The target is a DUF4873 domain-containing protein from Streptomyces.

Target sequence: MAKDYESEAHVVIDGEEFPVYARFTIYLGDGIKEWHGTLAADEPGLGFRLVSADHAQLRMPDGKEGAVLATRADSGGLISFTGTGPAPV

Starting nanobody, numbered sequentially along the chain: QVQLQESGGGLVQAGGSLRLSCAASERTFSLYEMGWFRQGPGKEREFAAAIEVDSGSTYYADSVKGRFTISRDNDKNTVYLQMNSLKPDDTAVYYCAALYEYSDDYTGVDEDKPYWGQGTQVTVSS

In silico complex, binder last:
């Protein structure tokens, strides 16, 4: 079973915050919840920072955070990621 | 096949300056961004500065903004990091990183992640 989320959010990296638009899916299986998605960002260079980072958080509007690892950053500002811990919902 | 060669590290007194260089060996692929990351003693590696190759746009971590300047050679796959007003907290291994543009074709270059140099030590003494 999968549930889709789409929201304005922030990425927190190295103590700095950047606005993004997040789209992700949470897969609810018999074991570990998995979640993956994309971030759209206007901040120049955010994709490069994220694919190079060891740690980053996705912060939702209600303040919940989930750890993320960027897996690809396109030159158009679209960043693919996977969750590395509990989803922020 | 992508190799990044850093140079320019060393020992410098607080308040001093250093200039780091990084050259990317591969020129046949579309280089998108180059930048510098650093890892201080007992710390995680953190972003310092980057430049987008085509636009020339530069980005800095808050901790170095106003003191560090990244630039590139227009004719080369080389970036420079001018580090001024250095502080002991700037002591770190500085790593060059390069990110290539996404392509649908296999090119022998992994566009999904950055390529890293070996690092160059910068030590700032008081």
């Amino acid at each position: 079973m999968a549930k889709d989320y789409e929201s304005e959010a922030h990425v927190v990296i190295d103590g700095e915050e950047f606005p993004v638009y997040a789209r992700f899916t949470i897969y609810l299986g018999d074991g570990i919840k998995e979640w993956h998605g994309t971030l759209a960002a206007d901040e120049p260079g955010l994709g490069f920072r994220l694919v190079s980072a060891d740690h980053a958080q996705l912060r939702m509007p209600d303040g919940k955070e989930g750890a993320v690892l960027a897996t690809r950053a396109d030159s158009g500002g679209l960043i693919s990621f996977t969750g590395t811990g509990p989803a922020p919902v | 096949q992508v190799q990044l060669q850093e140079s320019g590290g060393g020992l410098v007194q607080a308040g001093g300056s250093l200039r780091l260089s990084c050259a990317a060996s591969e020129r046949t692929f579309s280089l998108y961004e180059m930048g510098w990351f650093r890892q201080g003693p007992g710390k995680e590696r953190e972003f310092a500065a980057a430049i987008e190759v085509d636009s020339g746009s530069t980005y800095y971590a808050d901790s170095v903004k106003g003191r560090f300047t990244i630039s590139r050679d227009n004719d080369k796959n080389t970036v420079y990091l001018q580090m001024n007003s250095l502080k002991p907290d700037d002591t770190a291994v500085y790593y060059c990183a390069a990110l290539y543009e996404y392509s649908d074709d296999y090119t022998g270059v992994d566009e999904d992640k950055p390529y890293w140099g070996q690092g160059t030590q910068v030590t700032v003494s008081s």

All structures and binding outcomes here are computed predictions, not measurements.

## Candidate 1: Glu33Trp

Glu33Trp is predicted to stabilize the complex with the target. In the binder's CDR1, Glu33 rests against Phe48, on a target helix. Tryptophan keeps that contact and also reaches the target's Pro44 and Gly45, so the gain may come from covering more nonpolar surface. Elsewhere, the binder's Tyr32 and Arg45 gain hydrogen bonds to the target backbone, while its Glu44 and Asp62 lose theirs to the target's His55 and Glu16. The candidate becomes the running best.

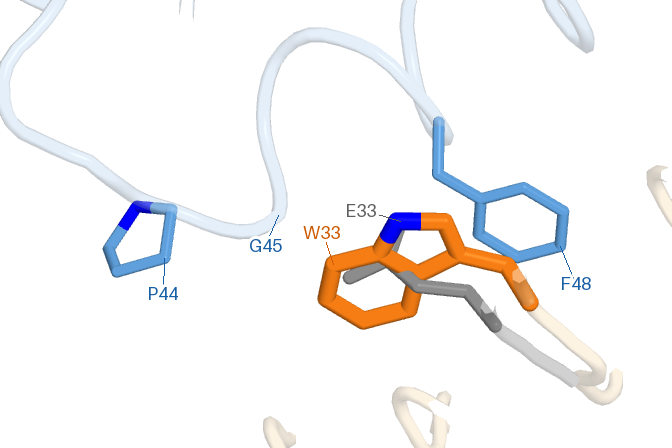
Glu33Trp beside the target's Pro44, Gly45 and Phe48, with the old side chain gray, the new one orange and target residues blue. Each close-up shows one of several predicted models, with close polar atoms joined by dashes; a bond that most other predictions lack is treated as absent in the text.

## Candidate 2: Phe29Ser/Glu101Arg

Phe29Ser/Glu101Arg is expected to benefit binding relative to the running best. Position 29 in CDR1 makes no lasting target contact before or after. In CDR3, Glu101 has none either, but arginine forms a salt bridge with the target's Asp74, hydrogen-bonds to the Ala73 backbone and lies against Arg72 despite their like charges. The charge reversal is a plausible cause, though it is not tested alone and the pose shifts. Both mutations carry forward.

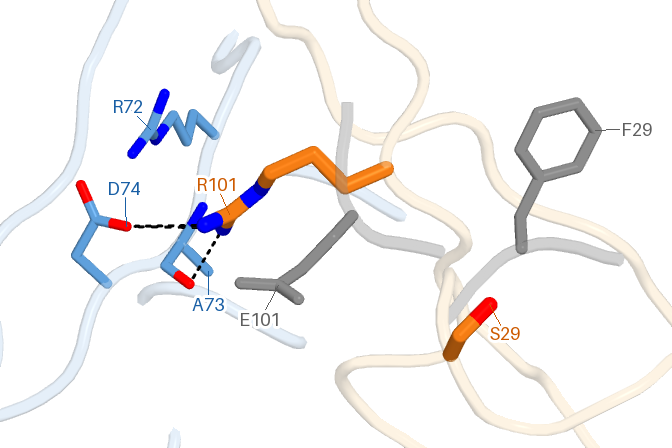
Phe29Ser/Glu101Arg with the target's Arg72, Ala73 and Asp74, the old binder laid onto the new pose.

## Candidate 3: Tyr32Ser/Trp33Asp

Relative to the running best, Tyr32Ser/Trp33Asp is predicted to bind better. By now Tyr32 has no stable target contact, and serine adds none. Aspartate at 33 still touches the target's Phe48 but gives up tryptophan's packing and hydrogen bond with Ala73.

The binder settles differently: its Glu44 regains the hydrogen bond to the target's His55, Phe47 makes a backbone hydrogen bond to Asp14, and Tyr59 meets Arg49. Smaller CDR1 side chains may permit this better seating. The pair joins the running best.

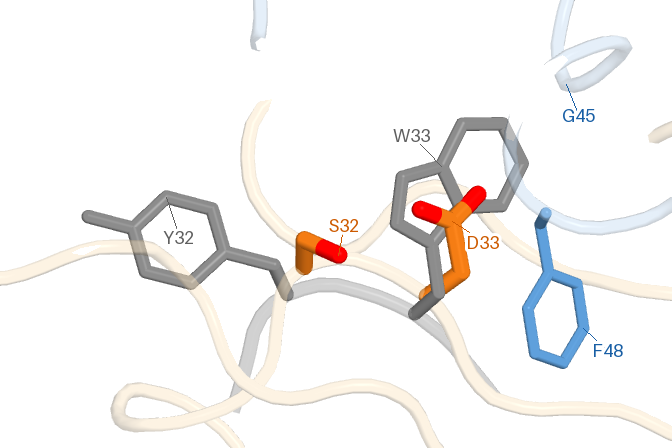
Tyr32Ser/Trp33Asp near the target's Gly45 and Phe48, the old binder laid onto the new pose.

## Candidate 4: Tyr59Arg/Ala98Leu

With Tyr59Arg/Ala98Leu, predicted affinity falls far below the running best. Tyr59 in CDR2 lies across the target's Pro44, Gly45 and Arg49, while Ala98 in CDR3 only grazes Phe48. The mutant has no reliable pose, so its contacts cannot be read. Arginine might be repelled by the target's Arg49, or leucine might crowd the base of CDR3. Neither is kept.

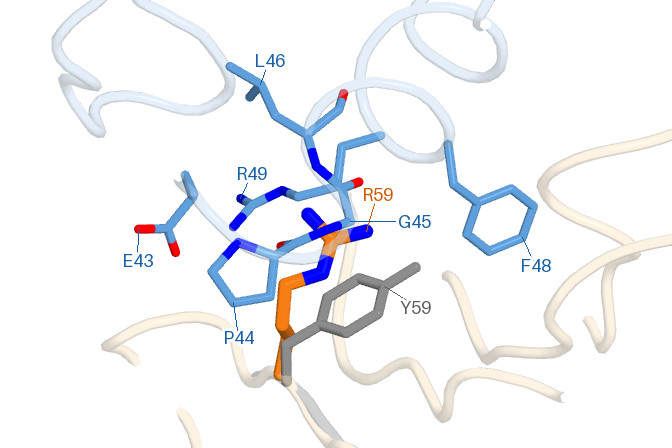
Tyr59Arg laid onto the earlier pose, near the target's Pro44, Gly45, Phe48 and Arg49.

## Candidate 5: Met34Glu/Tyr59Ser

Met34Glu/Tyr59Ser comes out worse than the running best in predicted binding. Position 34 in CDR1 brushes the target's Phe48 with either side chain. Serine at 59 is too short to replace the ring, and only skims the target's Glu43 and Pro44. The binder's Glu52 picks up contacts with that loop, but its Phe47 loses the bond to Asp14. Lost aromatic packing may be the cost, as may a charge at the usually buried position 34. The pair is dropped.

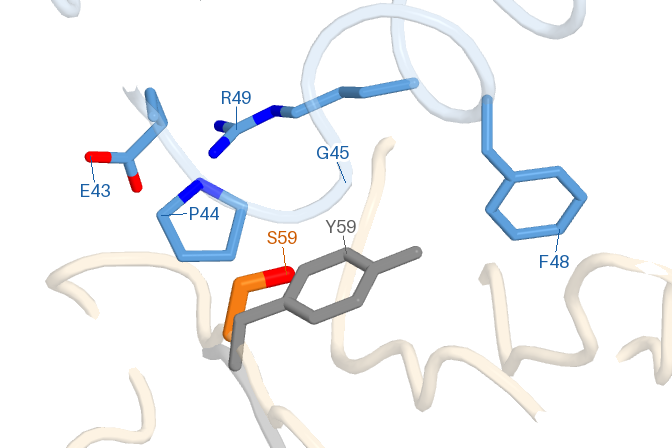
Tyr59Ser with the target's Glu43, Pro44, Gly45, Phe48 and Arg49.

## Candidate 6: Asp112Asn/Pro114Ala

The binder bearing Asp112Asn/Pro114Ala is predicted to underperform the running best by a wide margin. In CDR3, residue 112 goes from glancing contacts to packing against the target's Ala73 and Asp74, with a backbone hydrogen bond to Ala73. However, alanine at 114 loses proline's close fit against the target's Val51 and Ser52. The binder's Leu99 also leaves Val51, and its Tyr102 loses a hydrogen bond to Arg72. The new contacts apparently cannot repay these losses, and the running best stands.

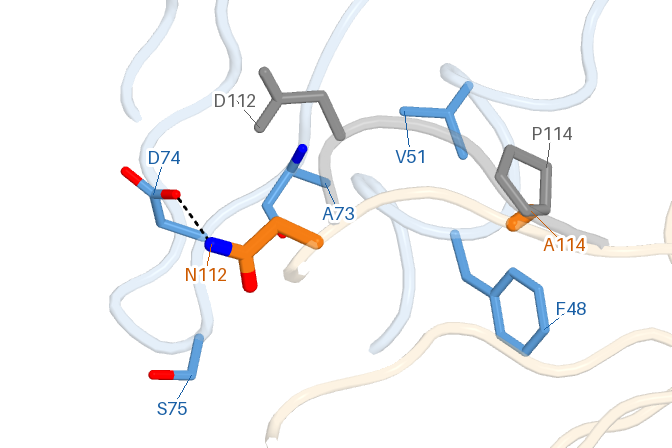
Asp112Asn/Pro114Ala with the target's Phe48, Val51, Ala73 and Asp74, the old binder laid onto the new pose.

## Candidate 7: Asp33Thr/Ala98Gly

Asp33Thr/Ala98Gly is predicted to destabilize the complex greatly. Both positions keep their contact with the target's Phe48, so the local picture explains little. The pose moves, and the binder gains contacts at the target's Val51 and His55 while losing backbone hydrogen bonds to Asp14 and Glu16 and the packing of its Tyr59 on Arg49. Glycine may loosen the base of CDR3, but threonine could also contribute. Both are discarded.

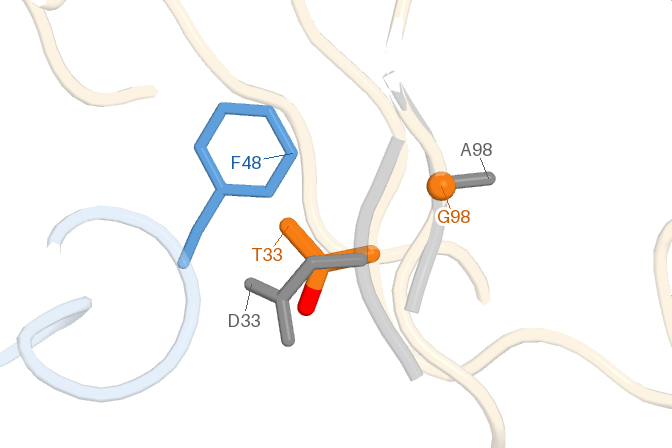
Asp33Thr/Ala98Gly beside the target's Phe48, the old binder laid onto the new pose.

## Candidate 8: Tyr59Gln/Tyr102Met

Tyr59Gln/Tyr102Met is expected to be detrimental to binding, relative to the running best. Glutamine at 59 still covers the target's Pro44 and Gly45 but no longer Arg49. Methionine at 102, in CDR3, stays against the target's Arg72 but cannot make tyrosine's hydrogen bond to it. Tyrosine suits arginine neighbors because it offers both a flat ring and a hydroxyl, and either replacement could account for the decline. Both tyrosines stay.

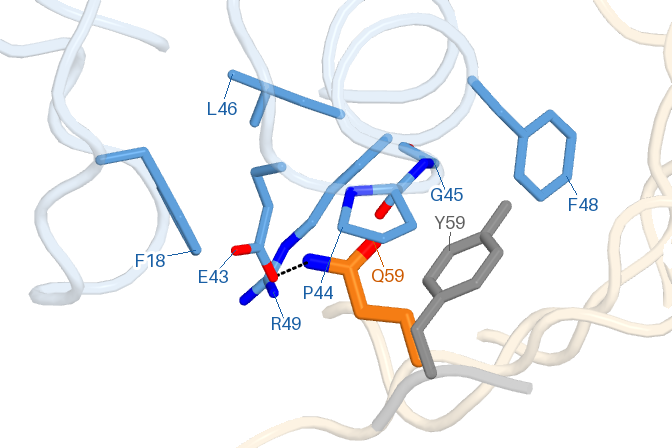
Tyr59Gln among the target's Glu43, Pro44, Gly45, Phe48 and Arg49.

## Candidate 9: Ala98Leu/Tyr102Ile

Against the running best, Ala98Leu/Tyr102Ile is predicted to bind far worse, and no convincing complex emerges. Isoleucine lacks the ring and hydroxyl that Tyr102 presents to the target's Arg72, and leucine adds bulk near Phe48. Ala98Leu is shared with candidate 4, which makes it a suspect without isolating it. Neither mutation carries forward.

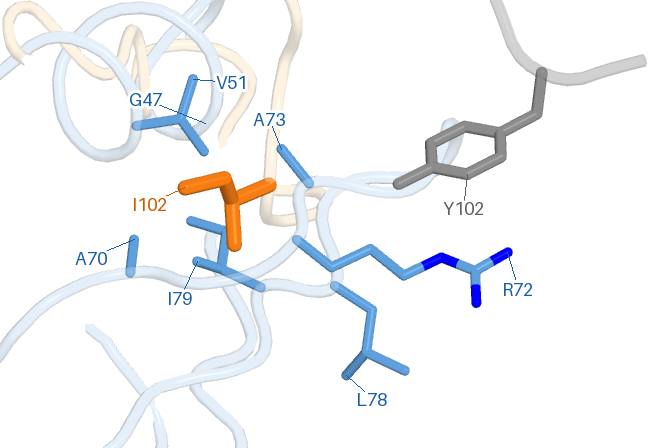
Tyr102Ile laid onto the earlier pose, near the target's Val51, Ala70, Arg72 and Ala73.

## Candidate 10: Leu31Phe/Asp33Asn

Leu31Phe/Asp33Asn retains about the predicted affinity of the running best. Position 31 in CDR1 makes no persistent target contact as leucine or phenylalanine. Asparagine at 33 meets the target's Phe48 just as the similarly shaped aspartate does, suggesting that the negative charge is dispensable. With nothing gained, the running best is unchanged.

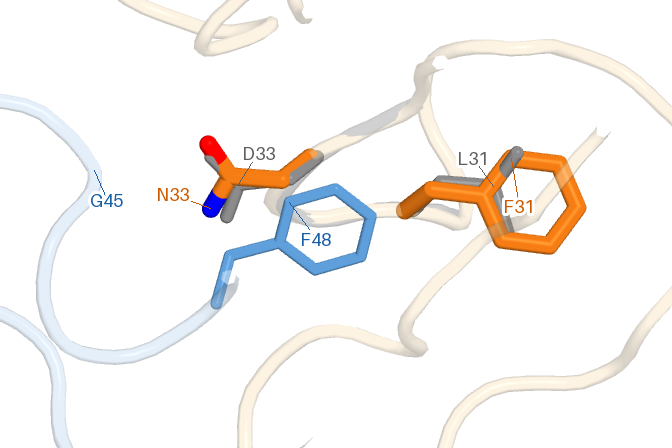
Leu31Phe/Asp33Asn with the target's Gly45 and Phe48.

## Candidate 11: Ala98Asn/Leu99Val

For Ala98Asn/Leu99Val, predicted binding is much worse than for the running best. Leu99 in CDR3 makes hydrophobic contact with the target's Phe48 and Val51, and the shorter valine may not span them. Asparagine also puts a larger, polar group at 98. The mutant cannot be placed with confidence, so these remain inferences, and it is set aside.

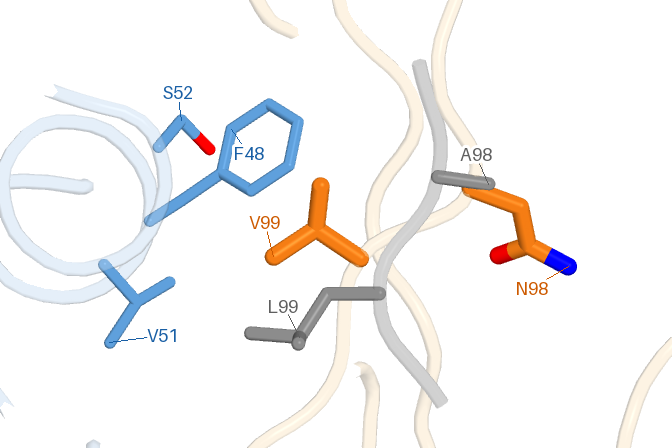
Ala98Asn/Leu99Val laid onto the earlier pose, beside the target's Phe48, Val51 and Ser52.

## Candidate 12: Pro114Ala

The binder bearing Pro114Ala is expected to fall far short of the running best, and it finds no dependable pose. Proline's ring sits against the target's Val51 and Ser52 and restricts the CDR3 backbone, so alanine probably sacrifices both packing and loop shape. Because this mutation stands alone, it shows that losing proline could by itself explain candidate 6. Pro114 stays.

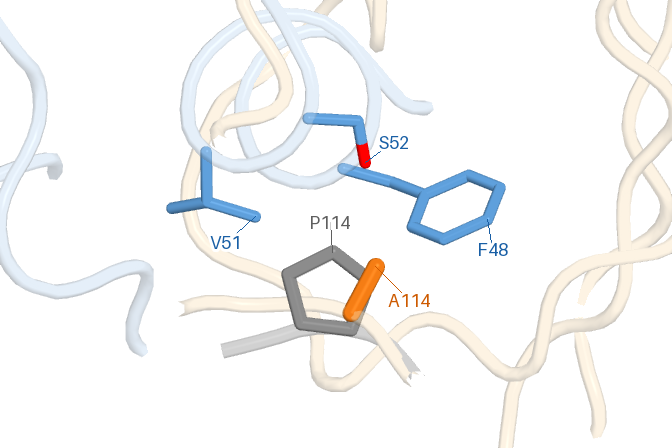
Pro114Ala laid onto the earlier pose, next to the target's Phe48, Val51 and Ser52.

## Candidate 13: Leu99Tyr

Leu99Tyr is predicted to destabilize the complex severely, leaving its arrangement uncertain. Tyrosine is longer, flatter and more polar than leucine, and may not fit against the target's Phe48 and Val51. Together with the valine in candidate 11, this suggests a site that selects for shape as well as hydrophobicity. Leu99 is retained.

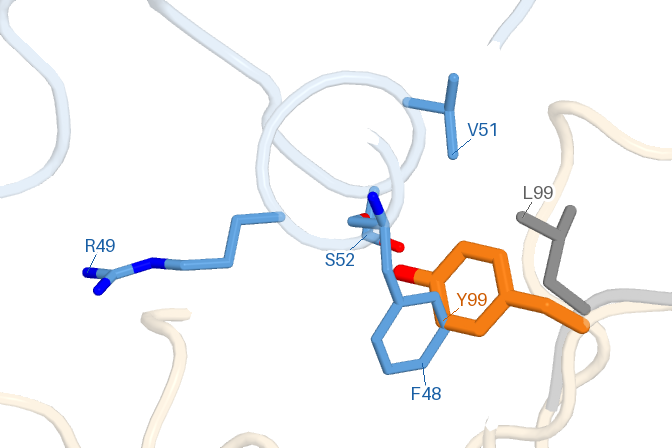
Leu99Tyr laid onto the earlier pose, by the target's Phe48, Arg49, Val51 and Ser52.

## Candidate 14: Tyr102Phe/Pro114Ala

Tyr102Phe/Pro114Ala is expected to be very harmful to binding relative to the running best, and yields no trustworthy pose. Phenylalanine lacks the hydroxyl for bonding to the target's Arg72, and alanine removes the ring that meets Val51 and Ser52. Since Pro114Ala alone is already so damaging, we learn little about position 102. Neither is adopted.

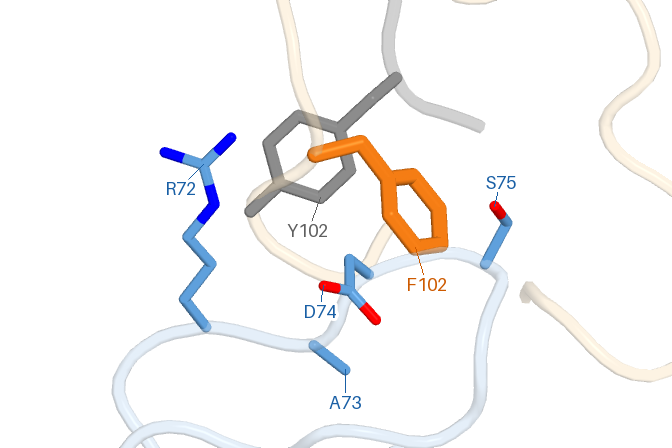
Tyr102Phe with the target's Arg72, Ala73, Asp74 and Ser75.

## Candidate 15: Asp33Tyr

Compared with the running best, Asp33Tyr is predicted to bind worse. Tyrosine extends beyond the target's Phe48 to Gly45 and Ala73, but the pose shifts. The binder loses its backbone hydrogen bonds to the target's Asp14 and Glu16, and its Tyr59 parts from Arg49. Tryptophan helps here in the starting design, yet in this background a large ring seems to gain local contact at the expense of the wider fit. Asp33 remains.

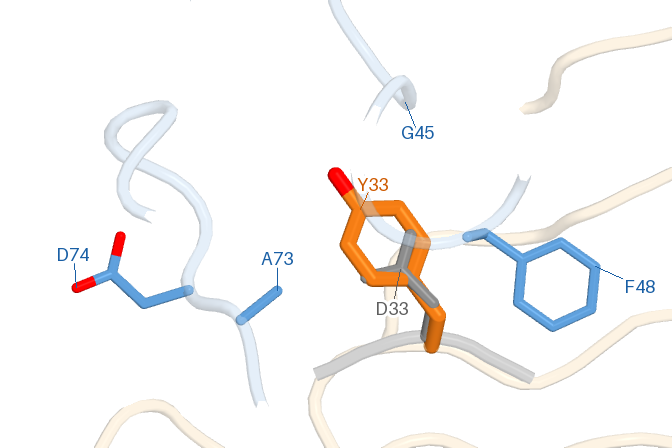
Asp33Tyr with the target's Gly45, Phe48, Ala73 and Asp74, the old binder laid onto the new pose.

## Candidate 16: Tyr59Phe/Ala98Pro

Predicted affinity for Tyr59Phe/Ala98Pro is greatly diminished versus the running best, with no well-defined complex. Phenylalanine preserves the ring that covers the target's Pro44, Gly45 and Arg49. Proline at 98 is the more drastic change, removing a backbone amide hydrogen where a strand leads into CDR3. It is the likelier cause, though the pair cannot be separated. Both are left behind.

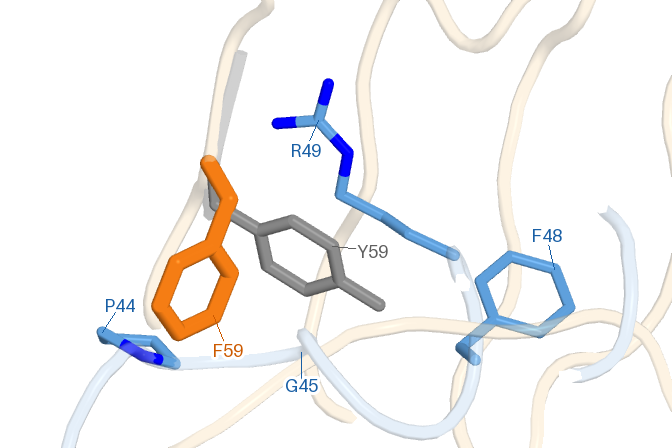
Tyr59Phe laid onto the earlier pose, against the target's Pro44, Gly45, Phe48 and Arg49.

## Candidate 17: Tyr59Lys/Tyr102Phe

Tyr59Lys/Tyr102Phe is far worse than the running best in modelled binding, and its placement on the target is unresolved. Lysine trades the ring at 59 for a flexible positive side chain near the target's Arg49, while phenylalanine cannot hydrogen-bond to Arg72. Charge repulsion would fit candidate 4 too, but both cases include a second mutation. The running best holds.

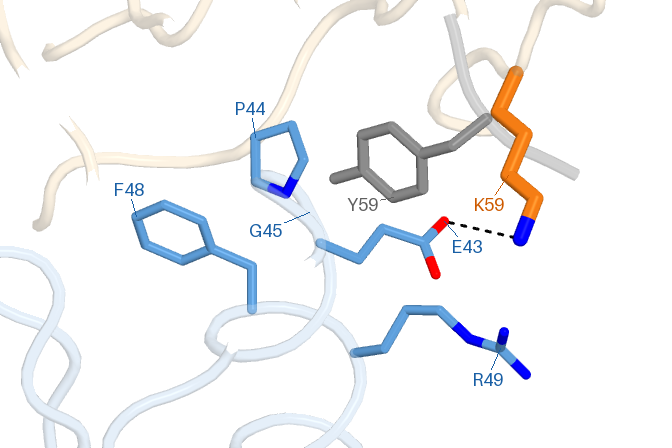
Tyr59Lys near the target's Glu43, Pro44, Gly45, Phe48 and Arg49.

## Candidate 18: Tyr102Phe/Asp112Tyr

The binder bearing Tyr102Phe/Asp112Tyr is predicted to perform far below the running best. Tyrosine at 112 lies against the target's Ala73 and Asp74 and hydrogen-bonds to the Ser75 backbone, but residue 102 loses its hold on Arg72. The binder's Leu99, Pro114 and Tyr59 also lose packing with the target's Val51, Ser52 and Arg49, respectively. As in candidate 6, new contacts at 112 accompany a poorer grip on the helix. The pair is not kept.

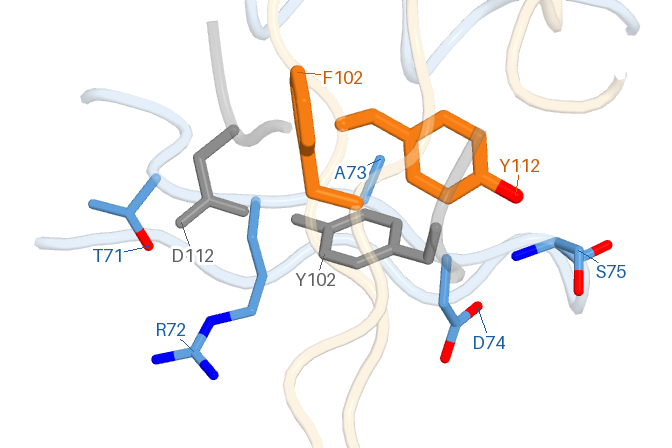
Tyr102Phe/Asp112Tyr with the target's Thr71, Arg72, Ala73, Asp74 and Ser75.

## The final design and the target's preferences

Candidate 3 is the best overall. It differs from the start by Phe29Ser/Tyr32Ser/Glu33Asp/Glu101Arg and is predicted to bind far better, with a confidently modelled interface.

Final sequence: QVQLQESGGGLVQAGGSLRLSCAASERTSSLSDMGWFRQGPGKEREFAAAIEVDSGSTYYADSVKGRFTISRDNDKNTVYLQMNSLKPDDTAVYYCAALYRYSDDYTGVDEDKPYWGQGTQVTVSS

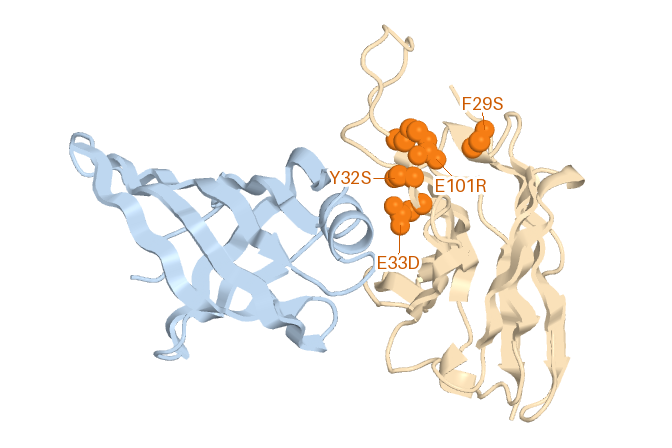
The whole final complex, with the target pale blue, the binder pale orange and side chains that differ from the start as orange spheres.

The predictions favor a close, largely nonpolar fit around the target's Phe48, Val51 and Ser52, supplied by the binder's Phe37, Ala50, Ala97, Leu99, Pro114 and Trp116. Single mutations give the clearest support to leucine at 99 and proline at 114. Alanine at 98 also looks worth keeping, although its replacements are all tested in pairs.

Around this core, the predictions favor tyrosine at 59 for the target's Pro44, Gly45 and Arg49, and tyrosine at 102 for Arg72, again on paired evidence. In this pose, position 33 does best with a compact aspartate or asparagine. Ser29, Ser32 and Arg101 arrive in improving pairs, but none makes a steady contact in the final model, so their separate roles are uncertain.

The favored pose also keeps hydrogen bonds from the binder's framework residues Glu44, Phe47 and Asp62 to the target's His55, Asp14 and Glu16, respectively. The predictions argue against positive charge at 59, reshaping the base of CDR3, and extra contacts at 33 or 112 that come at the cost of the wider fit.